# Fitting a nanobody to a WYL domain-containing protein

The target, a WYL domain-containing protein from the Parcubacteria group, poses a problem of mixed chemistry. Its site spreads over strands and loops where aromatic and aliphatic side chains lie among serines and charges of both signs. A binder has to cover the greasy parts while leaving the polar groups with partners or access to water.

Target sequence: MSKCKYKNMNYTTLETIKKAGRSRIILRIIYTEKDGVNEGWRHIEPYSLSGDGNNYALFAWDIEKGGIRRFTLSRIDDVELTAKTFIPRYPVEIL

Starting nanobody (VHH): QVQLQESGGGLVQPGGSLRLSCAASGRTDGLYWGGWFRQAPGKGREFVASILRRIPYTDYTDSVKGRFTISRDNAKNTMYLQMNNLKPEDTATYYCARNREWLEGGDPSKVEHWGQGTQVTVSS

Residues are numbered sequentially along each chain, not by an antibody scheme. All structures and binding effects here are computed, not measured, and may be mistaken.

At the start, the binder's CDR2 lies against target Phe59, Ile68, Arg70, Tyr90, Pro91 and Glu93. CDR1 meets target Ser48 and Ser50, while CDR3 reaches Ser50, the loop after it, Phe59 and Arg70. Each step makes one replacement in the incumbent, the best design so far.

## CDR2 and the neighbouring CDR1 contact

Problem 1. Could you say whether I55V is a favourable change for binding the target?

Solution. It is predicted to be neutral, and the starting design remains the incumbent. In CDR2, Ile55 rests against target Phe59, Ile68 and Tyr90. Valine, one carbon smaller, keeps Ile68 and Tyr90 but no longer reaches Phe59. Elsewhere, binder Glu101 gains packing against target Gly51, and binder Lys110 loses its contact with target Asp52. A modest trim seems tolerable here.

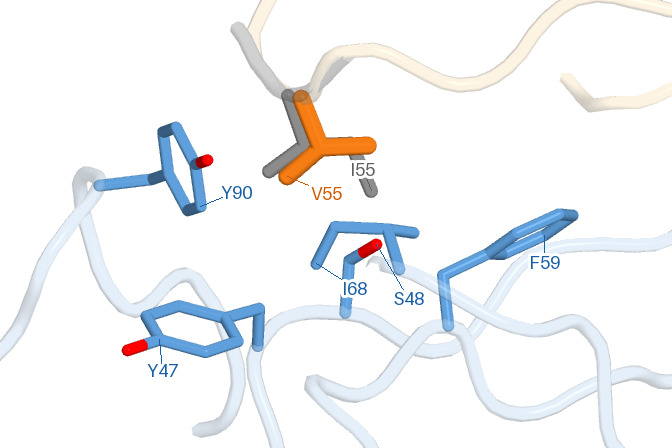
I55V near target Tyr47, Phe59, Ile68 and Tyr90, with the old side chain in gray, the new one in orange and target residues in blue. These views use one predicted model apiece and draw its polar contacts as dashes; the discussion ignores those that don't recur across predictions.

Problem 2. What consequence does P56I have for binding?

Solution. Predicted binding becomes much weaker, so proline stays. Pro56 of CDR2 sits against target Ile68 and Tyr90, whereas the variant cannot be placed reliably on the target. Isoleucine is also hydrophobic, which suggests that proline supplies something more, perhaps its compact shape or the restraint its ring puts on the backbone.

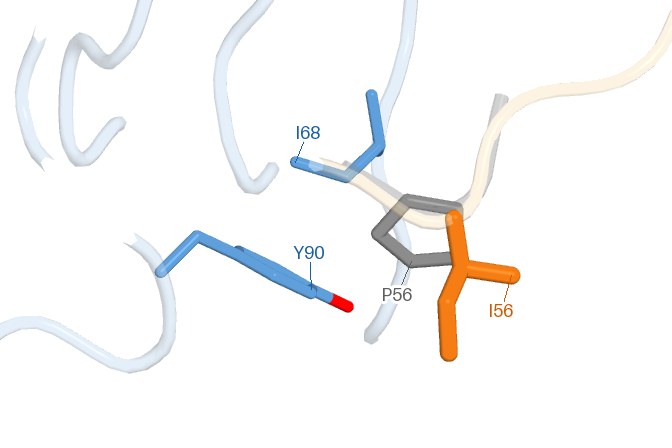
P56I beside target Ile68 and Tyr90.

Problem 3. Would Y32V hurt the binder's grip on the target?

Solution. No, binding is expected to hold steady, and the incumbent is unchanged. Tyr32 in CDR1 hydrogen-bonds to target Ser48 and leans on Ser50. Valine only grazes Ser50, and binder Ile55 also loses contact with target Ile68. Since these losses carry no evident cost, the tyrosine's interactions probably contribute little.

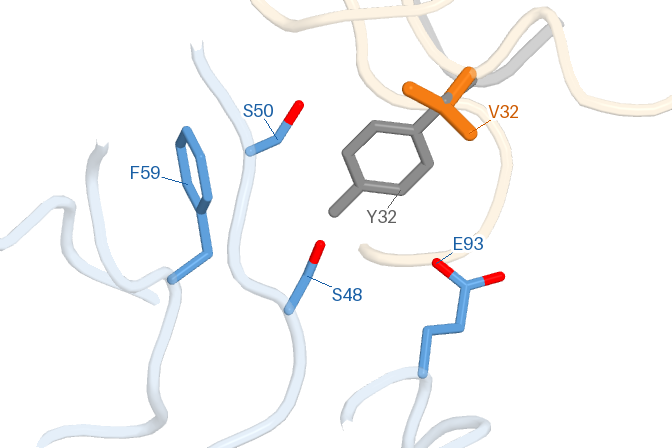
Y32V with target Ser48, Ser50, Phe59 and Glu93.

Problem 4. How does predicted affinity change with Y57R?

Solution. Predicted affinity falls steeply, and tyrosine is kept. Tyr57 in CDR2 lies against target Phe59, Ile68 and Arg70, and hydrogen-bonds to that arginine. The variant yields no trustworthy bound arrangement. A plausible reading is that it gives up a well-fitted ring while bringing a positive charge close to another.

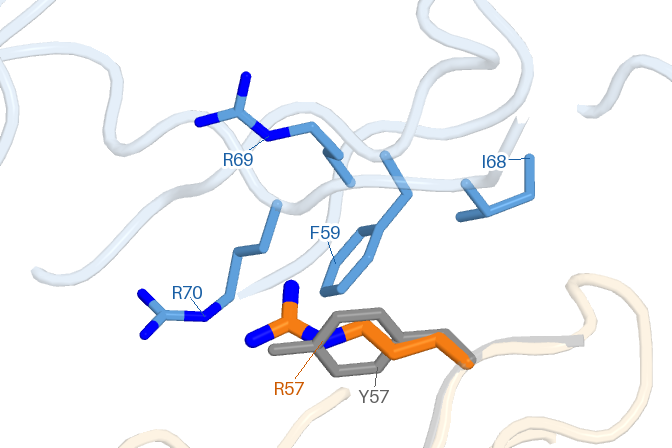
Y57R overlaid on the incumbent's pose, with target Phe59, Ile68, Arg69 and Arg70.

Problem 5. Following R54G, how does the binder compare with the incumbent?

Solution. It is predicted to bind comparably, and the replacement is not adopted. Arg54 in CDR2 touches target Pro91 and Glu93, forming a salt bridge with the latter. Glycine merely brushes target Tyr90 and Pro91. However, binder Arg53 now pairs with Glu93, and binder Glu101 settles against target Gly51. The neighbouring arginine may be compensating for the lost one.

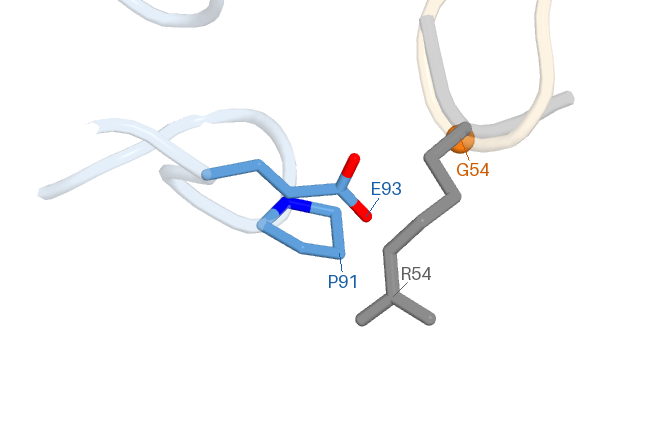
R54G next to target Pro91 and Glu93.

## CDR2 over the hydrophobic patch

Problem 6. Is Y57I a favourable change for binding?

Solution. No, it is predicted to be strongly unfavourable and is dropped. No dependable model of the complex emerges to replace the contacts of binder Tyr57 with target Phe59, Ile68 and Arg70. Isoleucine is greasy but has neither a flat ring nor a hydroxyl, so hydrophobicity alone appears insufficient. Charge repulsion is also unlikely to be the whole explanation for step 4.

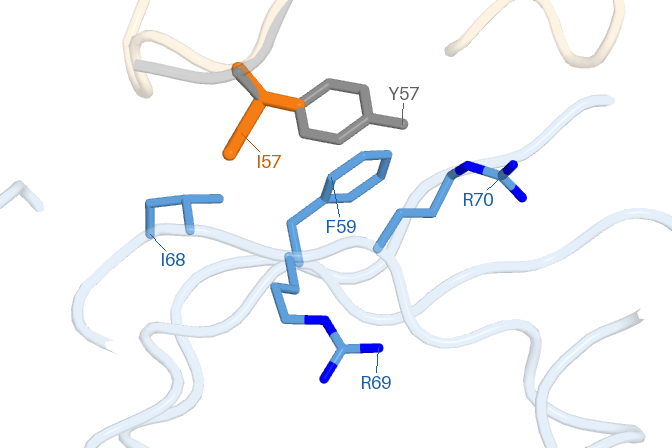
Y57I superimposed on the incumbent's pose, near target Phe59, Ile68 and Arg70.

Problem 7. What does Y57Q do to binding?

Solution. Modelled binding becomes much weaker, and Tyr57 stays. Glutamine could in principle hydrogen-bond to target Arg70, but it offers little surface to Phe59 and Ile68, and the variant's position on the target is uncertain. With charged, aliphatic and polar substitutes all faring poorly, the site seems to need the aromatic ring, possibly together with its hydroxyl.

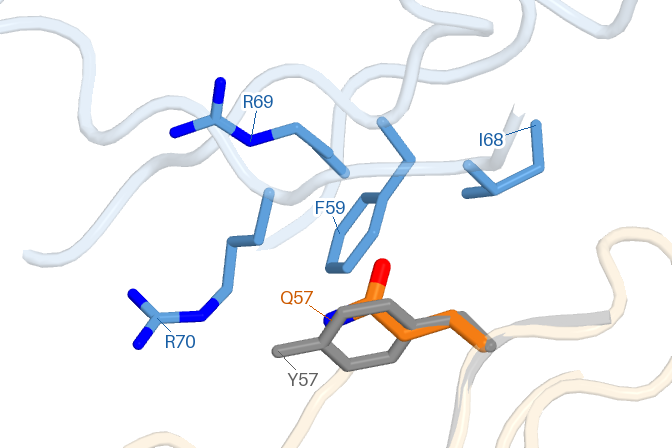
Y57Q laid over the incumbent's pose, with target Phe59, Ile68 and Arg70.

Problem 8. Would I55L hurt the binder's grip?

Solution. No, it is predicted to improve it, and this variant becomes the incumbent. Leu55 retains the isoleucine's contacts with target Phe59, Ile68 and Tyr90 and adds Tyr47. The two side chains have the same atoms, but leucine branches farther from the backbone. That shape probably lets it fill the hydrophobic patch more completely.

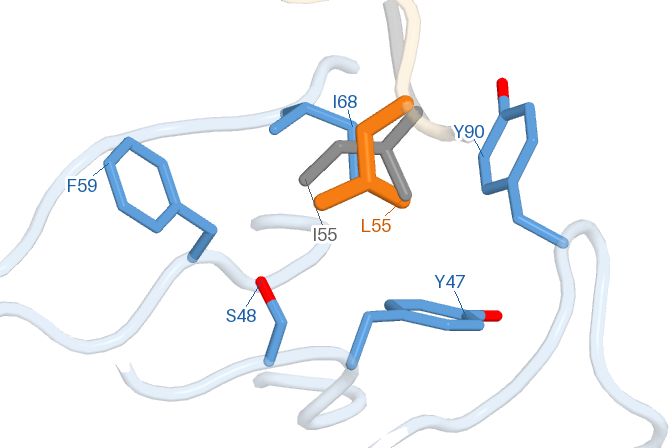
I55L among target Tyr47, Phe59, Ile68 and Tyr90.

## CDR1 and CDR2 around target Phe59

Problem 9. What change in predicted affinity results from Y32W?

Solution. Predicted affinity holds steady, so the I55L design remains the incumbent. In that design, binder Tyr32 simply rests on target Ser50. Tryptophan keeps this contact and extends to target Phe59. The extra aromatic surface brings no evident benefit, a reminder that a new contact need not make a better design.

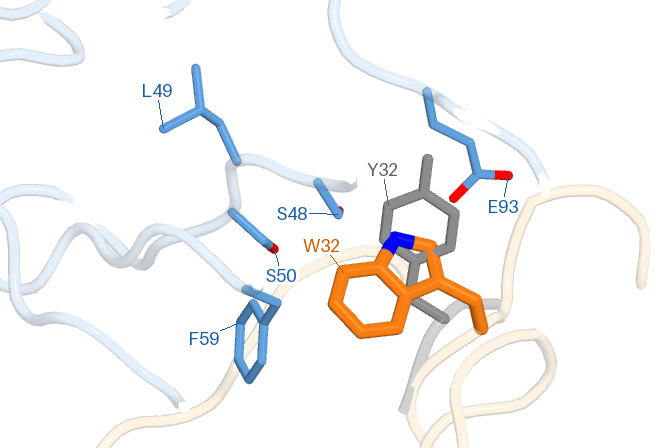
Y32W near target Ser48, Leu49, Ser50 and Phe59.

Problem 10. Following L55A, how does binding compare with the incumbent's?

Solution. The variant is predicted to bind far worse, and leucine is retained. Binder Leu55 spans target Tyr47, Phe59, Ile68 and Tyr90, while the alanine variant finds no convincing placement. A lone methyl group presumably leaves too much of the patch uncovered. Valine was tolerated in place of isoleucine, but shrinkage apparently has a limit.

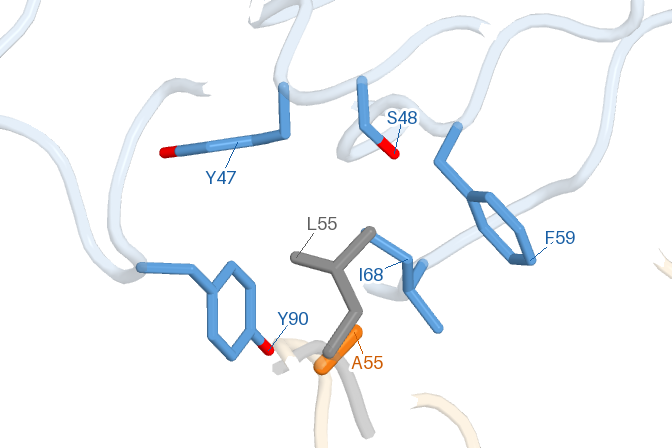
L55A with target Tyr47, Phe59, Ile68 and Tyr90.

## CDR3 behind the contact surface

Problem 11. Could you say whether R100L favours binding?

Solution. It is computed to be highly unfavourable, and arginine stays. Arg100 in CDR3 has no persistent contact with the target, yet the leucine variant cannot be positioned with confidence. The contacts do not explain this result.

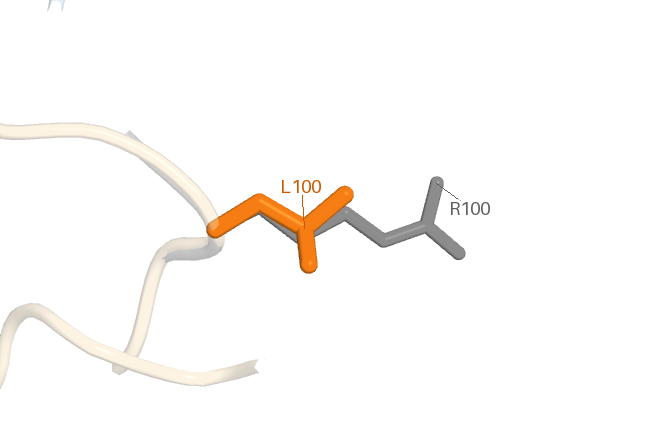
R100L overlaid on the incumbent's pose, with no target residue close enough to draw.

Problem 12. What consequence does R100T have for binding?

Solution. Predicted binding becomes far weaker, and the incumbent stands. Again there is no lasting target contact to lose, and again the bound arrangement is unreliable. Since a small polar residue fails as a hydrophobic one does, Arg100 may help shape the loop that presents binder Glu101 and Trp102 to target Ser50. That remains a conjecture.

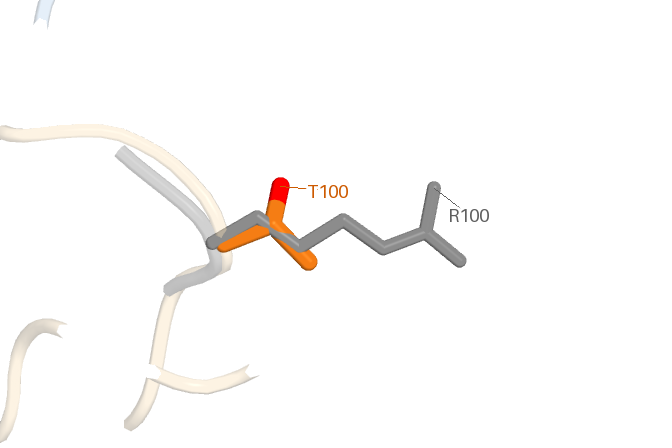
R100T superimposed on the incumbent's pose, with no target residue within drawing range.

## CDR2 along the target's Tyr90 loop

Problem 13. Would P56L hurt the binder's hold on the target?

Solution. Yes, it is expected to weaken binding severely, so Pro56 is kept. The proline's fit against target Ile68 and Tyr90 gives way to an ill-defined complex. Leucine suits position 55, yet next door it fares poorly, just as isoleucine does. This supports the idea that position 56 depends on proline's geometry.

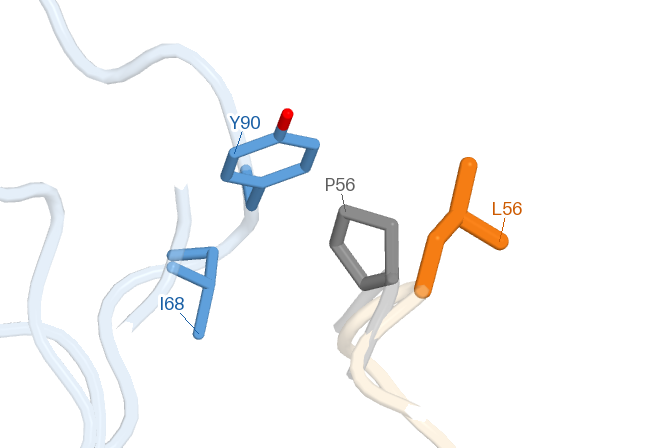
P56L laid over the incumbent's pose, beside target Ile68 and Tyr90.

Problem 14. How does predicted affinity respond to R54D?

Solution. Predicted affinity drops sharply, and the replacement is discarded. Binder Arg54 lies along target Pro91 and pairs with Glu93, whereas the aspartate variant has no credible docked position. Glycine was tolerated, so losing the arginine is probably not the main cause. More likely, aspartate's negative charge is repelled by Glu93.

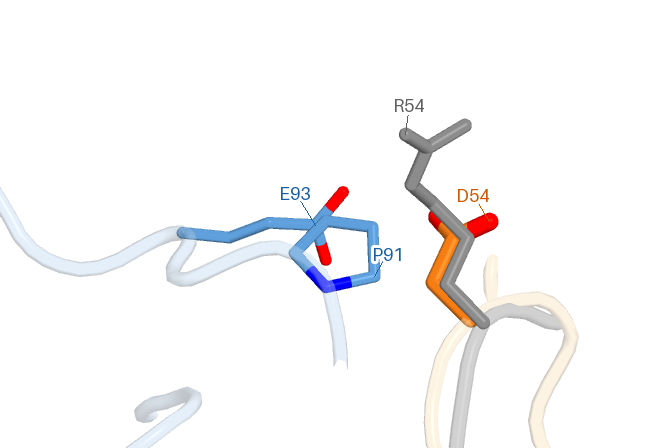
R54D overlaid on the incumbent's pose, near target Pro91 and Glu93.

Problem 15. Following R54L, how does the binder compare with the incumbent?

Solution. It is predicted to bind better, making R54L/I55L the incumbent. Leu54 still lies against target Pro91 and Glu93, though it cannot form the salt bridge. Proline's ring and glutamate's methylene groups offer nonpolar surface that may suit leucine well. An exposed salt bridge often earns little, because water already satisfies both charges.

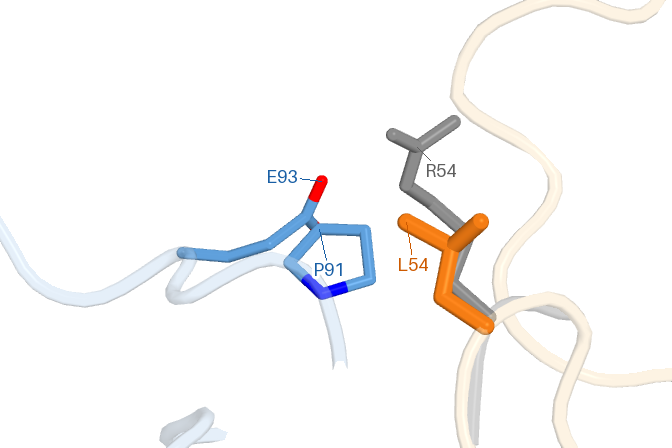
R54L beside target Pro91 and Glu93.

## CDR1 and the target's serine-bearing strand

Problem 16. Is Y32K a favourable change for binding the target?

Solution. Yes, the prediction is favourable, and Y32K/R54L/I55L becomes the incumbent. Before the replacement, binder Tyr32 touches target Ser48 and Ser50 and hydrogen-bonds to Ser48. Lysine instead hydrogen-bonds to the backbone of target Leu49. Valine and tryptophan made little difference here, so the gain plausibly comes from a flexible donor reaching the strand's backbone, with bulk mattering little.

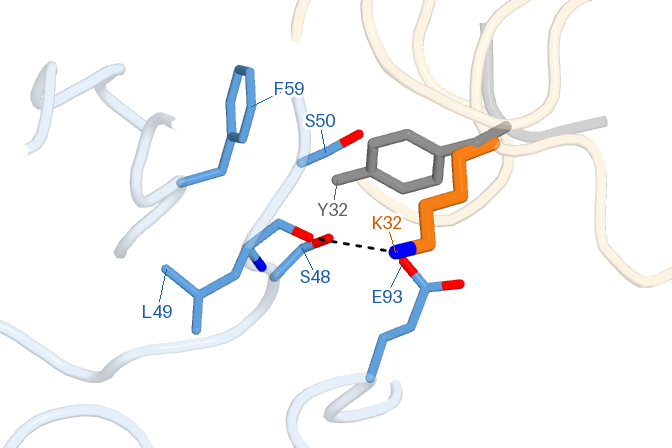
Y32K with target Ser48, Leu49, Ser50, Phe59 and Glu93.

Problem 17. What effect does D29S have on binding?

Solution. Predicted binding is essentially unchanged, and Asp29 stays. Neither aspartate nor serine at this CDR1 position keeps in contact with the target, which probably explains why removing the charge matters so little.

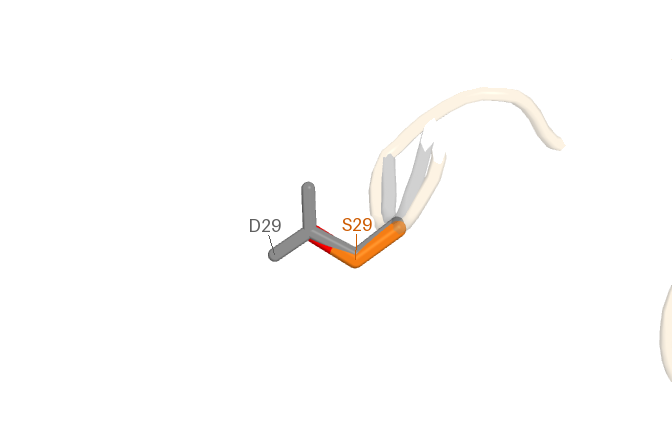
D29S, with no target residue near enough to show.

Problem 18. Would G30S hurt the binder's grip?

Solution. No, modelled binding holds steady, and the incumbent keeps Gly30. This CDR1 position makes no sustained target contact before or after the replacement. The loop appears to accept a small side chain without gaining from it.

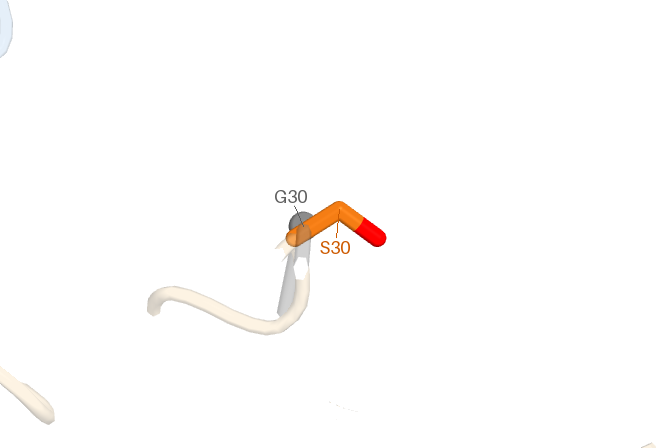
G30S, with no target residue close enough to appear.

## The whole interface

The best design overall is Y32K/R54L/I55L. It is predicted to bind far better than the starting nanobody, and its interface is modelled with confidence.

Final sequence: QVQLQESGGGLVQPGGSLRLSCAASGRTDGLKWGGWFRQAPGKGREFVASILRLLPYTDYTDSVKGRFTISRDNAKNTMYLQMNNLKPEDTATYYCARNREWLEGGDPSKVEHWGQGTQVTVSS

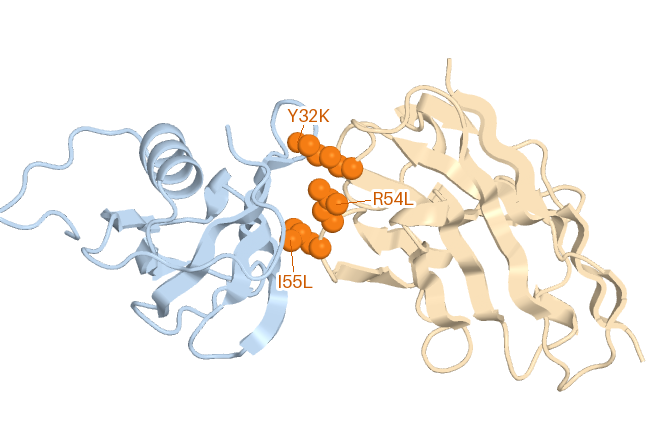
The whole final complex, with the target in pale blue, the binder in pale orange and the side chains of Y32K/R54L/I55L as orange spheres.

The predictions favour a closely fitted, largely hydrophobic CDR2. Binder Leu55 covers target Tyr47, Phe59, Ile68 and Tyr90, and binder Leu54 lies against target Pro91 and Glu93. Position 56 does best with proline, and position 57 with tyrosine, which combines packing around target Phe59 and Ile68 with a hydrogen bond to Arg70.

On the polar side, they favour lysine at binder position 32, within reach of the target's Leu49 backbone, and keeping binder Arg100 despite its lack of steady contact. Other binder residues contribute contacts but were never varied, so their preferences are unknown. Leu52 meets target Phe59, Glu101 and Trp102 hydrogen-bond to target Ser50, and Glu104 and Lys110 form salt bridges with target Arg70 and Asp52, respectively.

The predictions argue against cutting binder position 55 down to alanine, putting bulky aliphatic side chains at 56, giving up the ring at 57, placing an acid at 54, or exchanging Arg100 for leucine or threonine.